# Mutating a helical minibinder against a Clan AA aspartic protease

Target, a Clan AA aspartic protease from Synechococcaceae: MGLIHASVQLLNPSNPDVQGLDVSALADSGAVHLCIPEHVALQLQLRELERREVVLADGRRRSVPYMGPVEVRFANRRCFTGAMVLGDEVLLGAIPMEDMDLVLQPQFQKLSVNPANPNLPLSVAK

Starting binder, 65 residues: HRRDAIDEVIRELARLVVENFHSGSDFREEVEKLLKKKGIDKEDPEVRRELRQFMRWLERMLRLQ

Computed backbone of the complex, before any changes:
Amino acid sequence: MGLIHASVQLLNPSNPDVQGLDVSALADSGAVHLCIPEHVALQLQLRELERREVVLADGRRRSVPYMGPVEVRFANRRCFTGAMVLGDEVLLGAIPMEDMDLVLQPQFQKLSVNPANPNLPLSVAK
Amino acid sequence: HRRDAIDEVIRELARLVVENFHSGSDFREEVEKLLKKKGIDKEDPEVRRELRQFMRWLERMLRLQ
Repeated sequence: MGLIHASVQLLNPSNPDVQGLDVSALADSGAVHLCIPEHVALQLQLRELERREVVLADGRRRSVPYMGPVEVRFANRRCFTGAMVLGDEVLLGAIPMEDMDLVLQPQFQKLSVNPANPNLPLSVAK
Repeated sequence: HRRDAIDEVIRELARLVVENFHSGSDFREEVEKLLKKKGIDKEDPEVRRELRQFMRWLERMLRLQ
């Protein structure tokens, strides 16, 4: 089983003049939140909403910015979330994957929209 | 398009969050005012779904529910 990266688009929903970013994100079910590097936050012109403490891999506690809102798009899905600003790559954690109803398929090394619900609910009652 | 109108509402709410995060604004009332201003039916399932995703994030961040 290797690492699974997915193409996602990140946008700043509060400012439509800011160009969205197409990035390769590590799909990481071990992470809870969306995590982004500082340069991504700067390019999106995000605002700091609060600071949150995280426990780093070496056991240290660290206060990091929680910035947003961020709009995340993958395939025909989207969600809105804040982002933890830390690290050197975009991590797509469990919350955004759950909000967009995505599944990891390790046997195919990909992230997919849940095949049981290939489209978002639409008014198709007929 | 209704999708475009919903995106405009989300944009306005996102701007309110950025500008007024610490003020304790009543976001429910703001959502209703924006929907009326844009002529959007809040009982429309697509409207409810799209706004619910944004409101769910906001409620989690503000610890409102």

The site is mostly strand and loop. On the target, L49, Y66, P69 and F80 offer nonpolar surface, P13, S14 and P16 form an adjoining loop, and R47, R78 and D99 supply charges. The binder meets it mainly with helices 1 and 3.

All structures and changes in binding here are predictions, and none has been measured. Each trial mutates the working design, meaning the best binder so far.

## The P13 loop and R78 on the target

Trial 1, R3Y/A14D/V17I/E50R, is a far poorer predicted binder. It has no reliable pose, so only the old contacts offer clues. Binder A14 rests against target P13 and S14, where an aspartate may be hard to accommodate. Binder E50 forms a salt bridge with target R78, and arginine would turn that attraction into repulsion. Either could contribute, as could the other mutations.

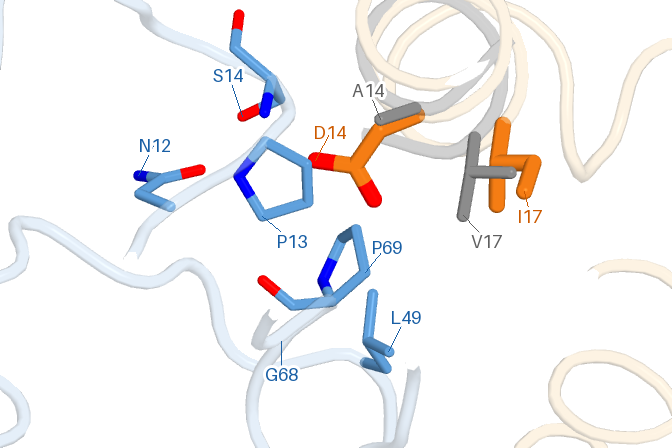
A14D and V17I laid onto the earlier pose near target P13, S14, L49 and P69, with old side chains gray, new ones orange and target residues blue. Dashes in these pictures mark polar contacts in a single prediction; the discussion ignores those that don't recur across predictions.

With A14V/R56H/M61F in trial 2, computed binding goes down sharply, and again the binder cannot be placed with confidence. Valine adds branching beside the target's P13 loop, mostly neutral histidine is a weak substitute in the salt bridge to target D99, and a rigid ring replaces the flexible methionine against target L49 and Y66. Their effects cannot be separated.

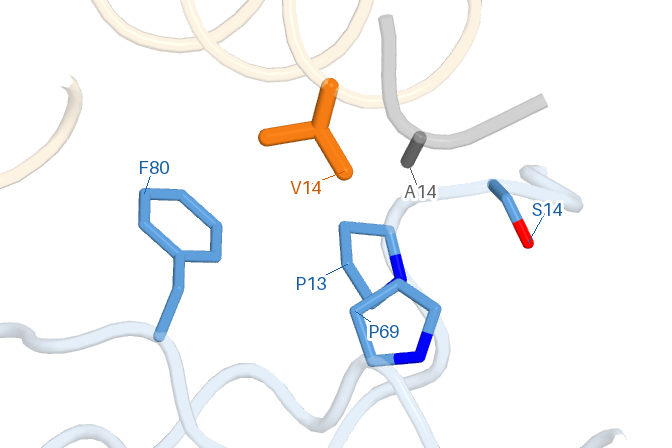
A14V with target P13, S14, P69 and F80.

Trial 3 is D7E alone, and predicted affinity increases. Both acids, on helix 1, form a salt bridge with target R78. Glutamate's extra methylene may allow a more relaxed geometry, and it is generally the better helix former. E7 enters the working design.

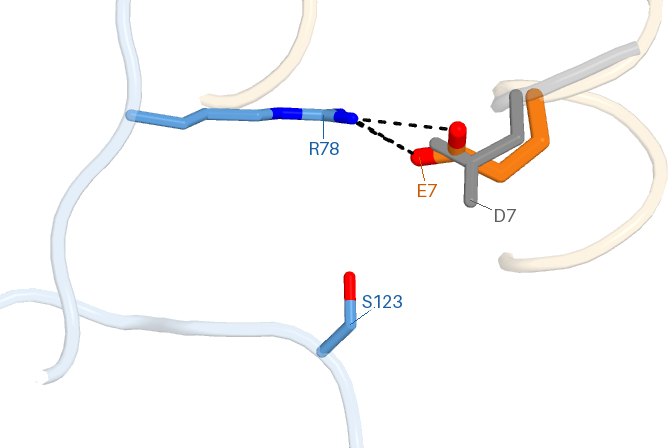
D7E with target R78 and S123.

R15S/E50F, trial 4, is predicted to be strongly deleterious. Binder S15 makes a hydrogen bond to the backbone of target S14, a residue the arginine also touches. On helix 3, F50 lies against target R78 but cannot form the salt bridge that E50 makes. That lost charge pair is the likelier cause.

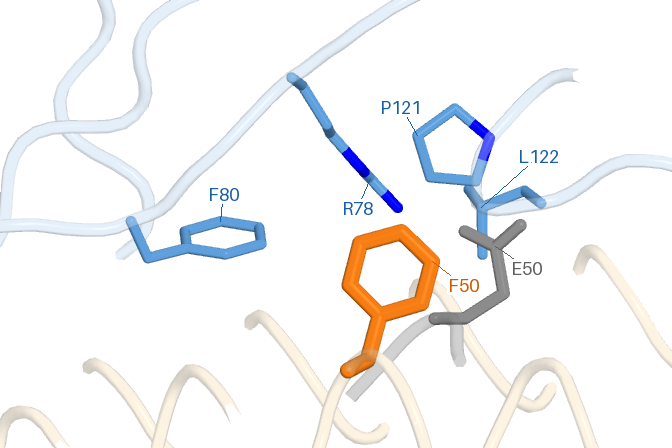
E50F with target R78, F80, P121 and L122, the old binder laid onto the new pose.

## The surface around target L49, P69 and F80

In trial 5, R11T/W57F gives a better predicted binder. Binder T11 touches target P16, as the arginine does. Binder F57 keeps target P69, F80 and T81, but gives up tryptophan's contacts with L49 and G82 and its hydrogen bond to Y66. Meanwhile, binder V17 gains contact with target P69, and binder L64 with target R52. A smaller ring may let the helices settle closer, though T11 could share the credit. Both mutations are kept.

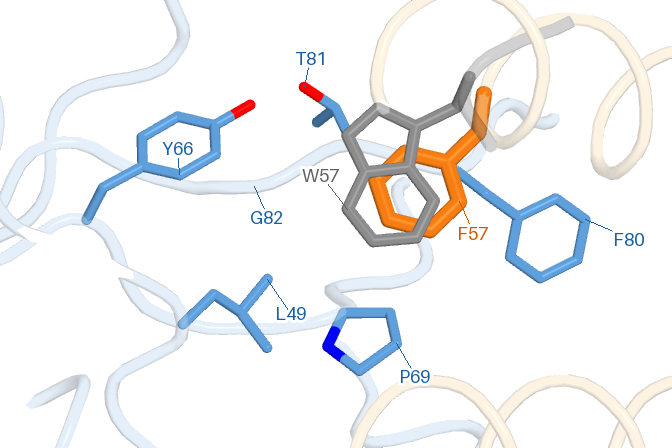
W57F with target L49, Y66, P69, F80, T81 and G82.

Trial 6 brings I10E/V17F/F21L, and predicted affinity decreases. Binder E10 still touches target F80 and gains a salt bridge to target R78, but binder E7 loses its own. The trade also puts a charge where isoleucine covers an aromatic ring, which is probably costly. Binder F17 keeps valine's partners, while L21 retains target L49 but not target E50. Binder R60 and L64 also lose contacts with target I95 and R52, respectively.

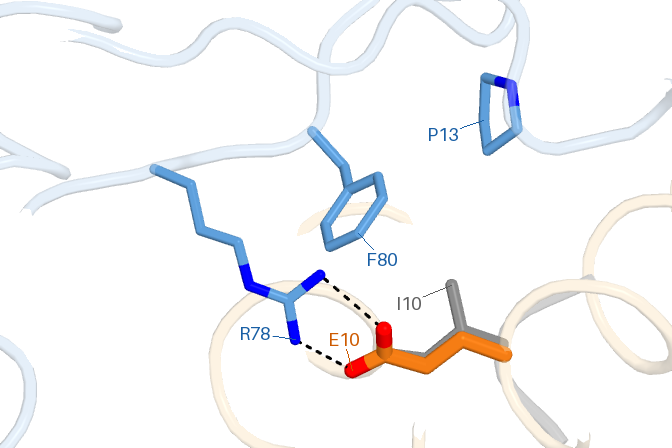
I10E with target P13, R78 and F80.

Computed binding goes up in trial 7, with R15Q/E46Y/L58V/M61L. Binder L61 touches target L49 and Y66, whereas methionine in the working design reaches only L49. Binder F57 also recovers target L49, although contacts with target C79 and R52 lapse. Binder Q15 preserves the hydrogen bond to the target S14 backbone, and Y46 and V58 make no lasting contact. A closer fit around leucine is a plausible explanation, but it is not isolated. All four mutations carry forward.

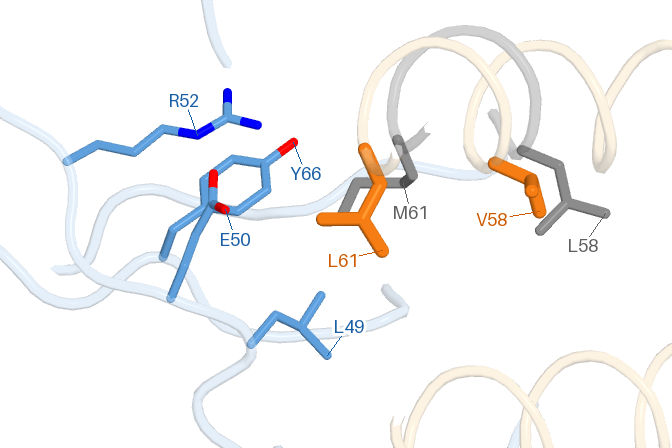
M61L and L58V with target L49, E50, R52 and Y66.

Trial 8, R49N/R52W/F57V/R63S, produces a large drop in predicted affinity. Binder V57 keeps target F80 and T81 but loses L49 and P69, suggesting that valine is too short to span the patch an aromatic ring covers. Binder N49 drops the hydrogen bond to the target L120 backbone, and S63 drops a salt bridge to target E50. Binder W52 picks up target A125, apparently too little to compensate.

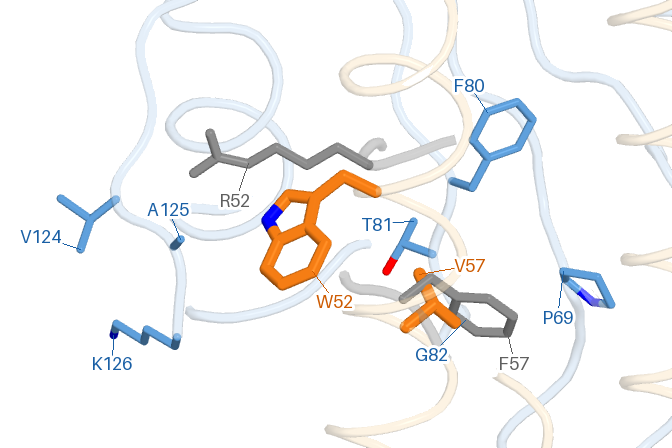
F57V and R52W with target P69, F80, T81, G82, V124, A125 and K126.

## Polar contacts around the patch

A14N/Q15L/R49I/R56N in trial 9 is predicted to be deleterious. Binder N14 adds contact with target P69, but L15 and I49 lose hydrogen bonds to the backbones of target S14 and L120. Binder N56 reduces the salt bridge with target D99 to a hydrogen bond, and binder F57 and L61 both part from target L49. Contacts gained elsewhere, including a hydrogen bond from binder R60 to the target F80 backbone, do not seem to offset these losses.

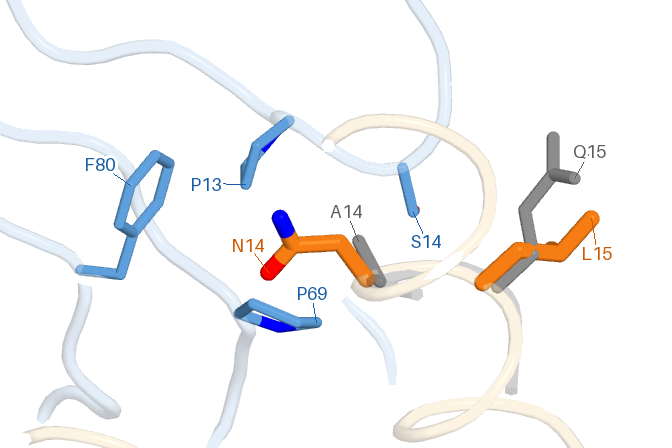
A14N and Q15L with target P13, S14, P69 and F80.

Trial 10, E50Y/R52F, yields a poorer predicted binder. Binder Y50 only grazes target R78, binder F52 meets target S123, and binder F57 loses target L49. As in trial 4, an aromatic ring appears to be a poor exchange for the salt bridge, although a second mutation is again involved.

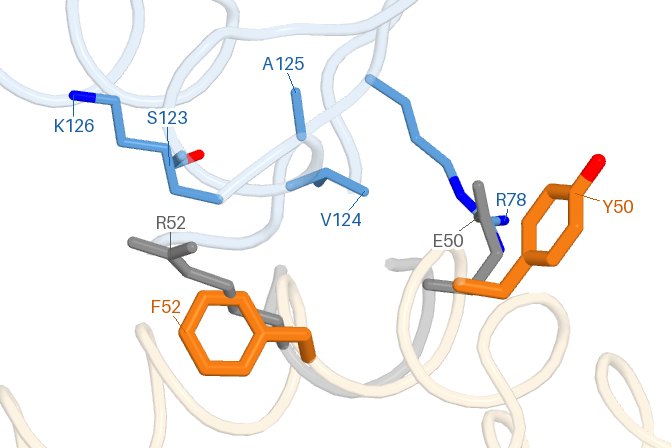
R52F and E50Y with target R78, S123, V124, A125 and K126.

I6L, in trial 11, is predicted to be neutral. Neither isomer makes a lasting contact with the target from this position on helix 1, and the working design keeps isoleucine.

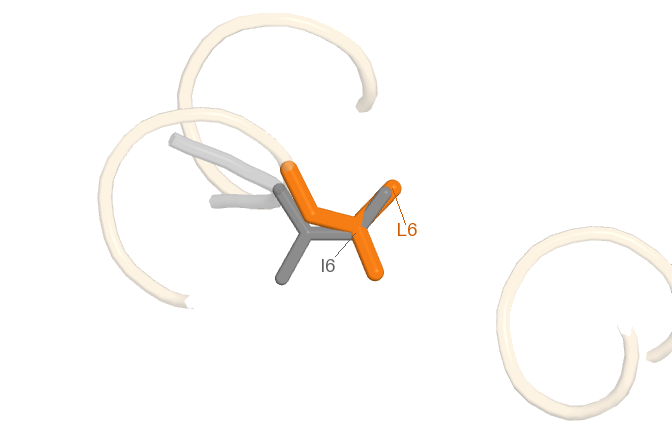
I6L, with no target residue near enough to draw.

For E7Q/F54L in trial 12, computed binding goes down. Glutamine removes a possible repulsion from target E71, but also the salt bridge to target R78. Binder L54 still touches target F80, while other helix 3 residues lose contacts with target L49, Y66 and I95. The missing charge, the smaller side chain or both could be responsible.

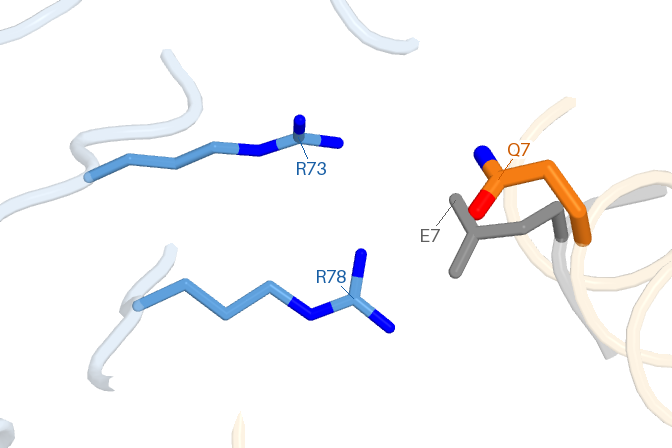
E7Q with target R73 and R78.

## Helix 3 beside target F80 and R78

Trial 13 changes only F54N, and predicted affinity decreases steeply, leaving no dependable pose. Binder F54 sits against target F80. Asparagine is small, polar and a weak helix former, so it probably covers that ring poorly and may unsettle helix 3 too. This is direct evidence that the position matters to the prediction.

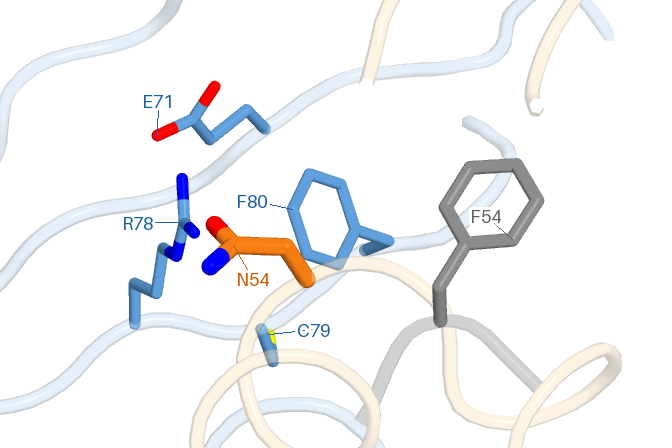
F54N laid onto the earlier pose, with target E71, R78, C79 and F80.

Trial 14 combines I6L/V18A/Q53L and is predicted to be beneficial. The partners stay the same: binder A18 touches target R47, and binder L53 touches target F80. Since I6L alone makes no appreciable difference, the gain probably comes from the other mutations. Leucine may suit the target's aromatic ring better than a polar amide does, and alanine favors a helix more than valine does. All three join the working design.

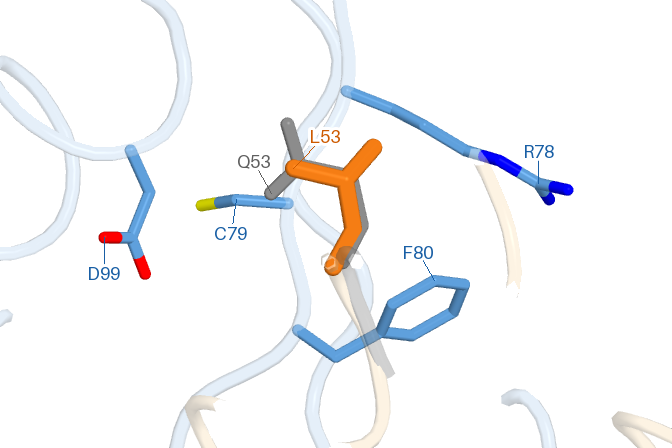
Q53L with target R78, C79, F80 and D99.

With E50D alone in trial 15, predicted affinity decreases. The salt bridge to target R78 survives, but binder L53 loses target F80. The shorter acid may require a small shift of helix 3 to reach its partner. Together with trial 3, this suggests that length matters as well as charge around this arginine.

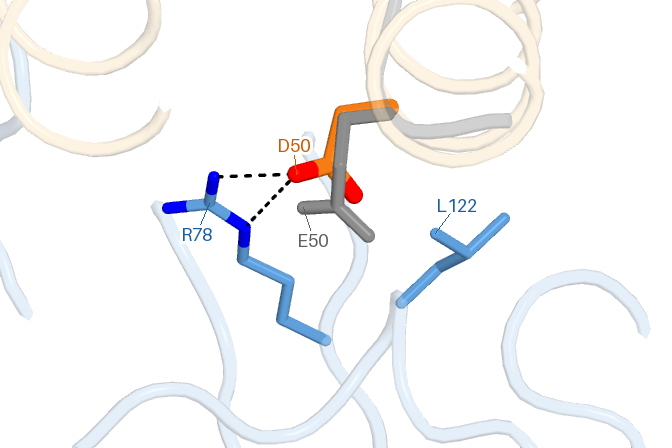
E50D with target R78 and L122.

## The binder's periphery and the target's R47 and L49 edge

K38H in trial 16 leaves computed binding essentially unchanged. The position is on helix 2, and neither side chain has a regular partner on the target. The mutation is not kept.

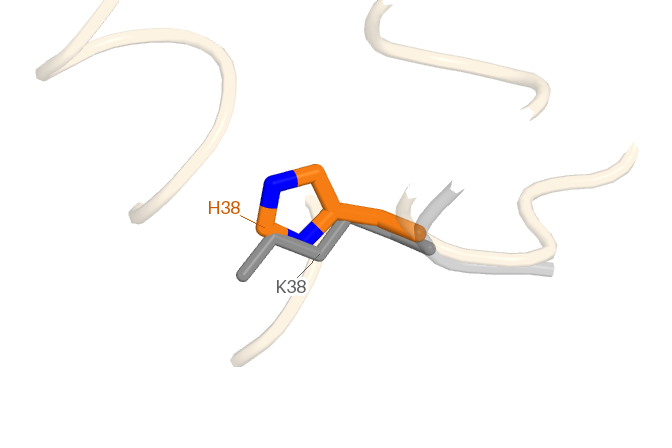
K38H, with no target residue in drawing range.

Trial 17, L16M, is predicted to be neutral. Although its neighbors on helix 1 touch the target, binder position 16 has no persistent contact with either hydrophobic side chain. Leucine stays.

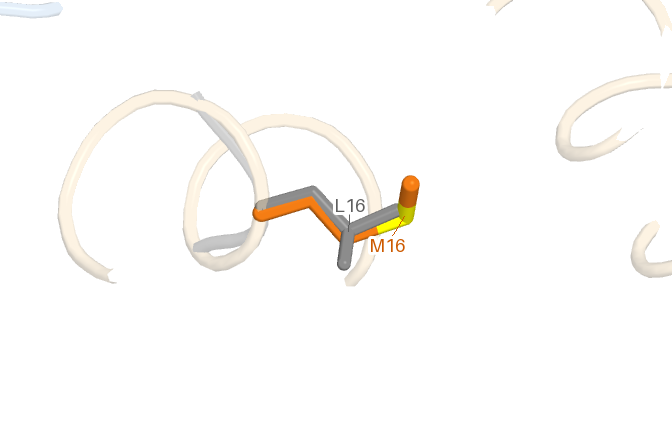
L16M, with no target residue close enough to show.

After F21P/E50D in trial 18, predicted affinity is about the same. Binder D50 again pairs with target R78, and binder L53 again loses target F80. In the binder's loop, however, P21 touches target L49, where F21 by now has no stable contact, and H22 gains a hydrogen bond to target E50. Because E50D alone is predicted to be deleterious, the loop mutation seems to compensate. Neither is adopted.

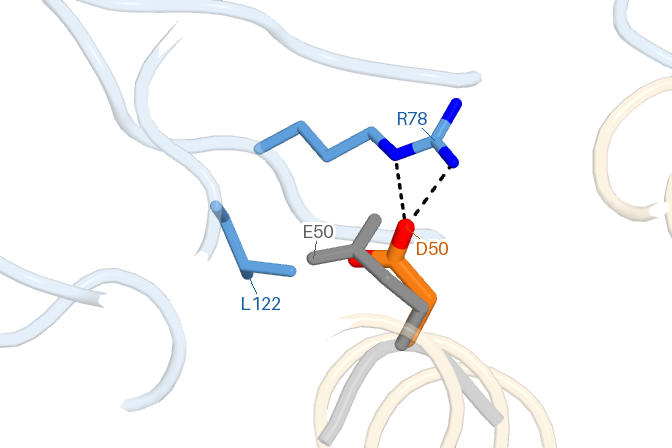
E50D with target R78 and L122.

Trial 19, R3E/E19D/E30T, barely moves computed binding. Binder positions 3 and 30 stay clear of the target. Binder D19 gains a salt bridge with target R47, and binder R63 gains one with target E50 while approaching the like charge of target R52. Such peripheral pairs may be worth little in competition with water. The working design is unchanged.

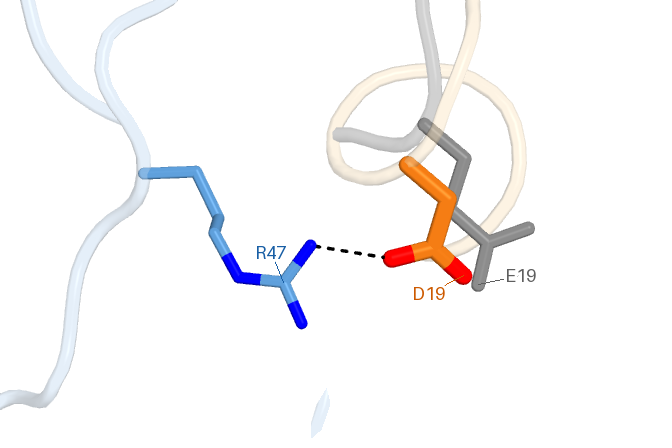
E19D with target R47.

## The complete interface

The best design comes from trial 14. It is a far better predicted binder than the start, has a confidently modelled interface, and carries I6L/D7E/R11T/R15Q/V18A/E46Y/Q53L/W57F/L58V/M61L.

Final binder: HRRDALEEVITELAQLVAENFHSGSDFREEVEKLLKKKGIDKEDPYVRRELRLFMRFVERLLRLQ

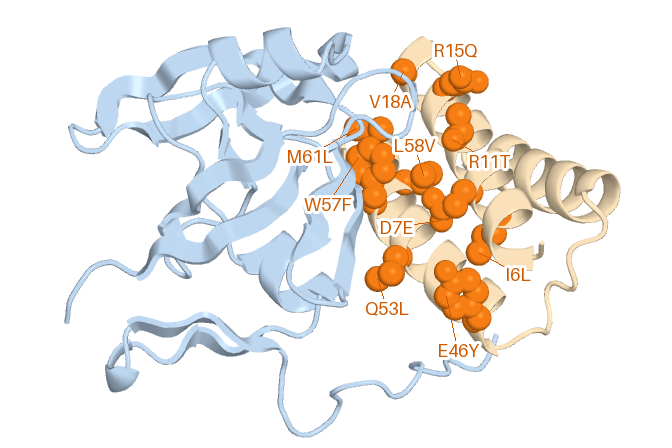
The whole final complex, with the target pale blue, the binder pale orange and side chains that differ from the start as orange spheres.

## What this target wants from a binder

The predictions favor nonpolar cover for target F80, supplied by binder I10, L53, F54 and F57. The evidence is strongest for a large hydrophobic residue at 54. At 57 they favor an aromatic ring, with phenylalanine enough to reach target L49 and P69, and beside it a leucine at 61 against target L49 and Y66. These latter preferences come from combined mutations and are less certain.

Around that patch, they favor glutamates at binder 7 and 50 for target R78, each doing better than aspartate in a direct comparison. The best design also retains binder R56 and R60 opposite target D99, a hydrogen bond donor at 15 for the target S14 backbone, and a small alanine at 14. Every variant that enlarges that alanine fares worse, though always alongside other mutations.

The predictions argue against small polar side chains at binder 54 and, more tentatively, against a charge at 10, a short side chain at 57, or giving up the salt bridges to target R78 and D99. Extra charge pairs at the rim and conservative swaps away from the interface bring little predicted benefit.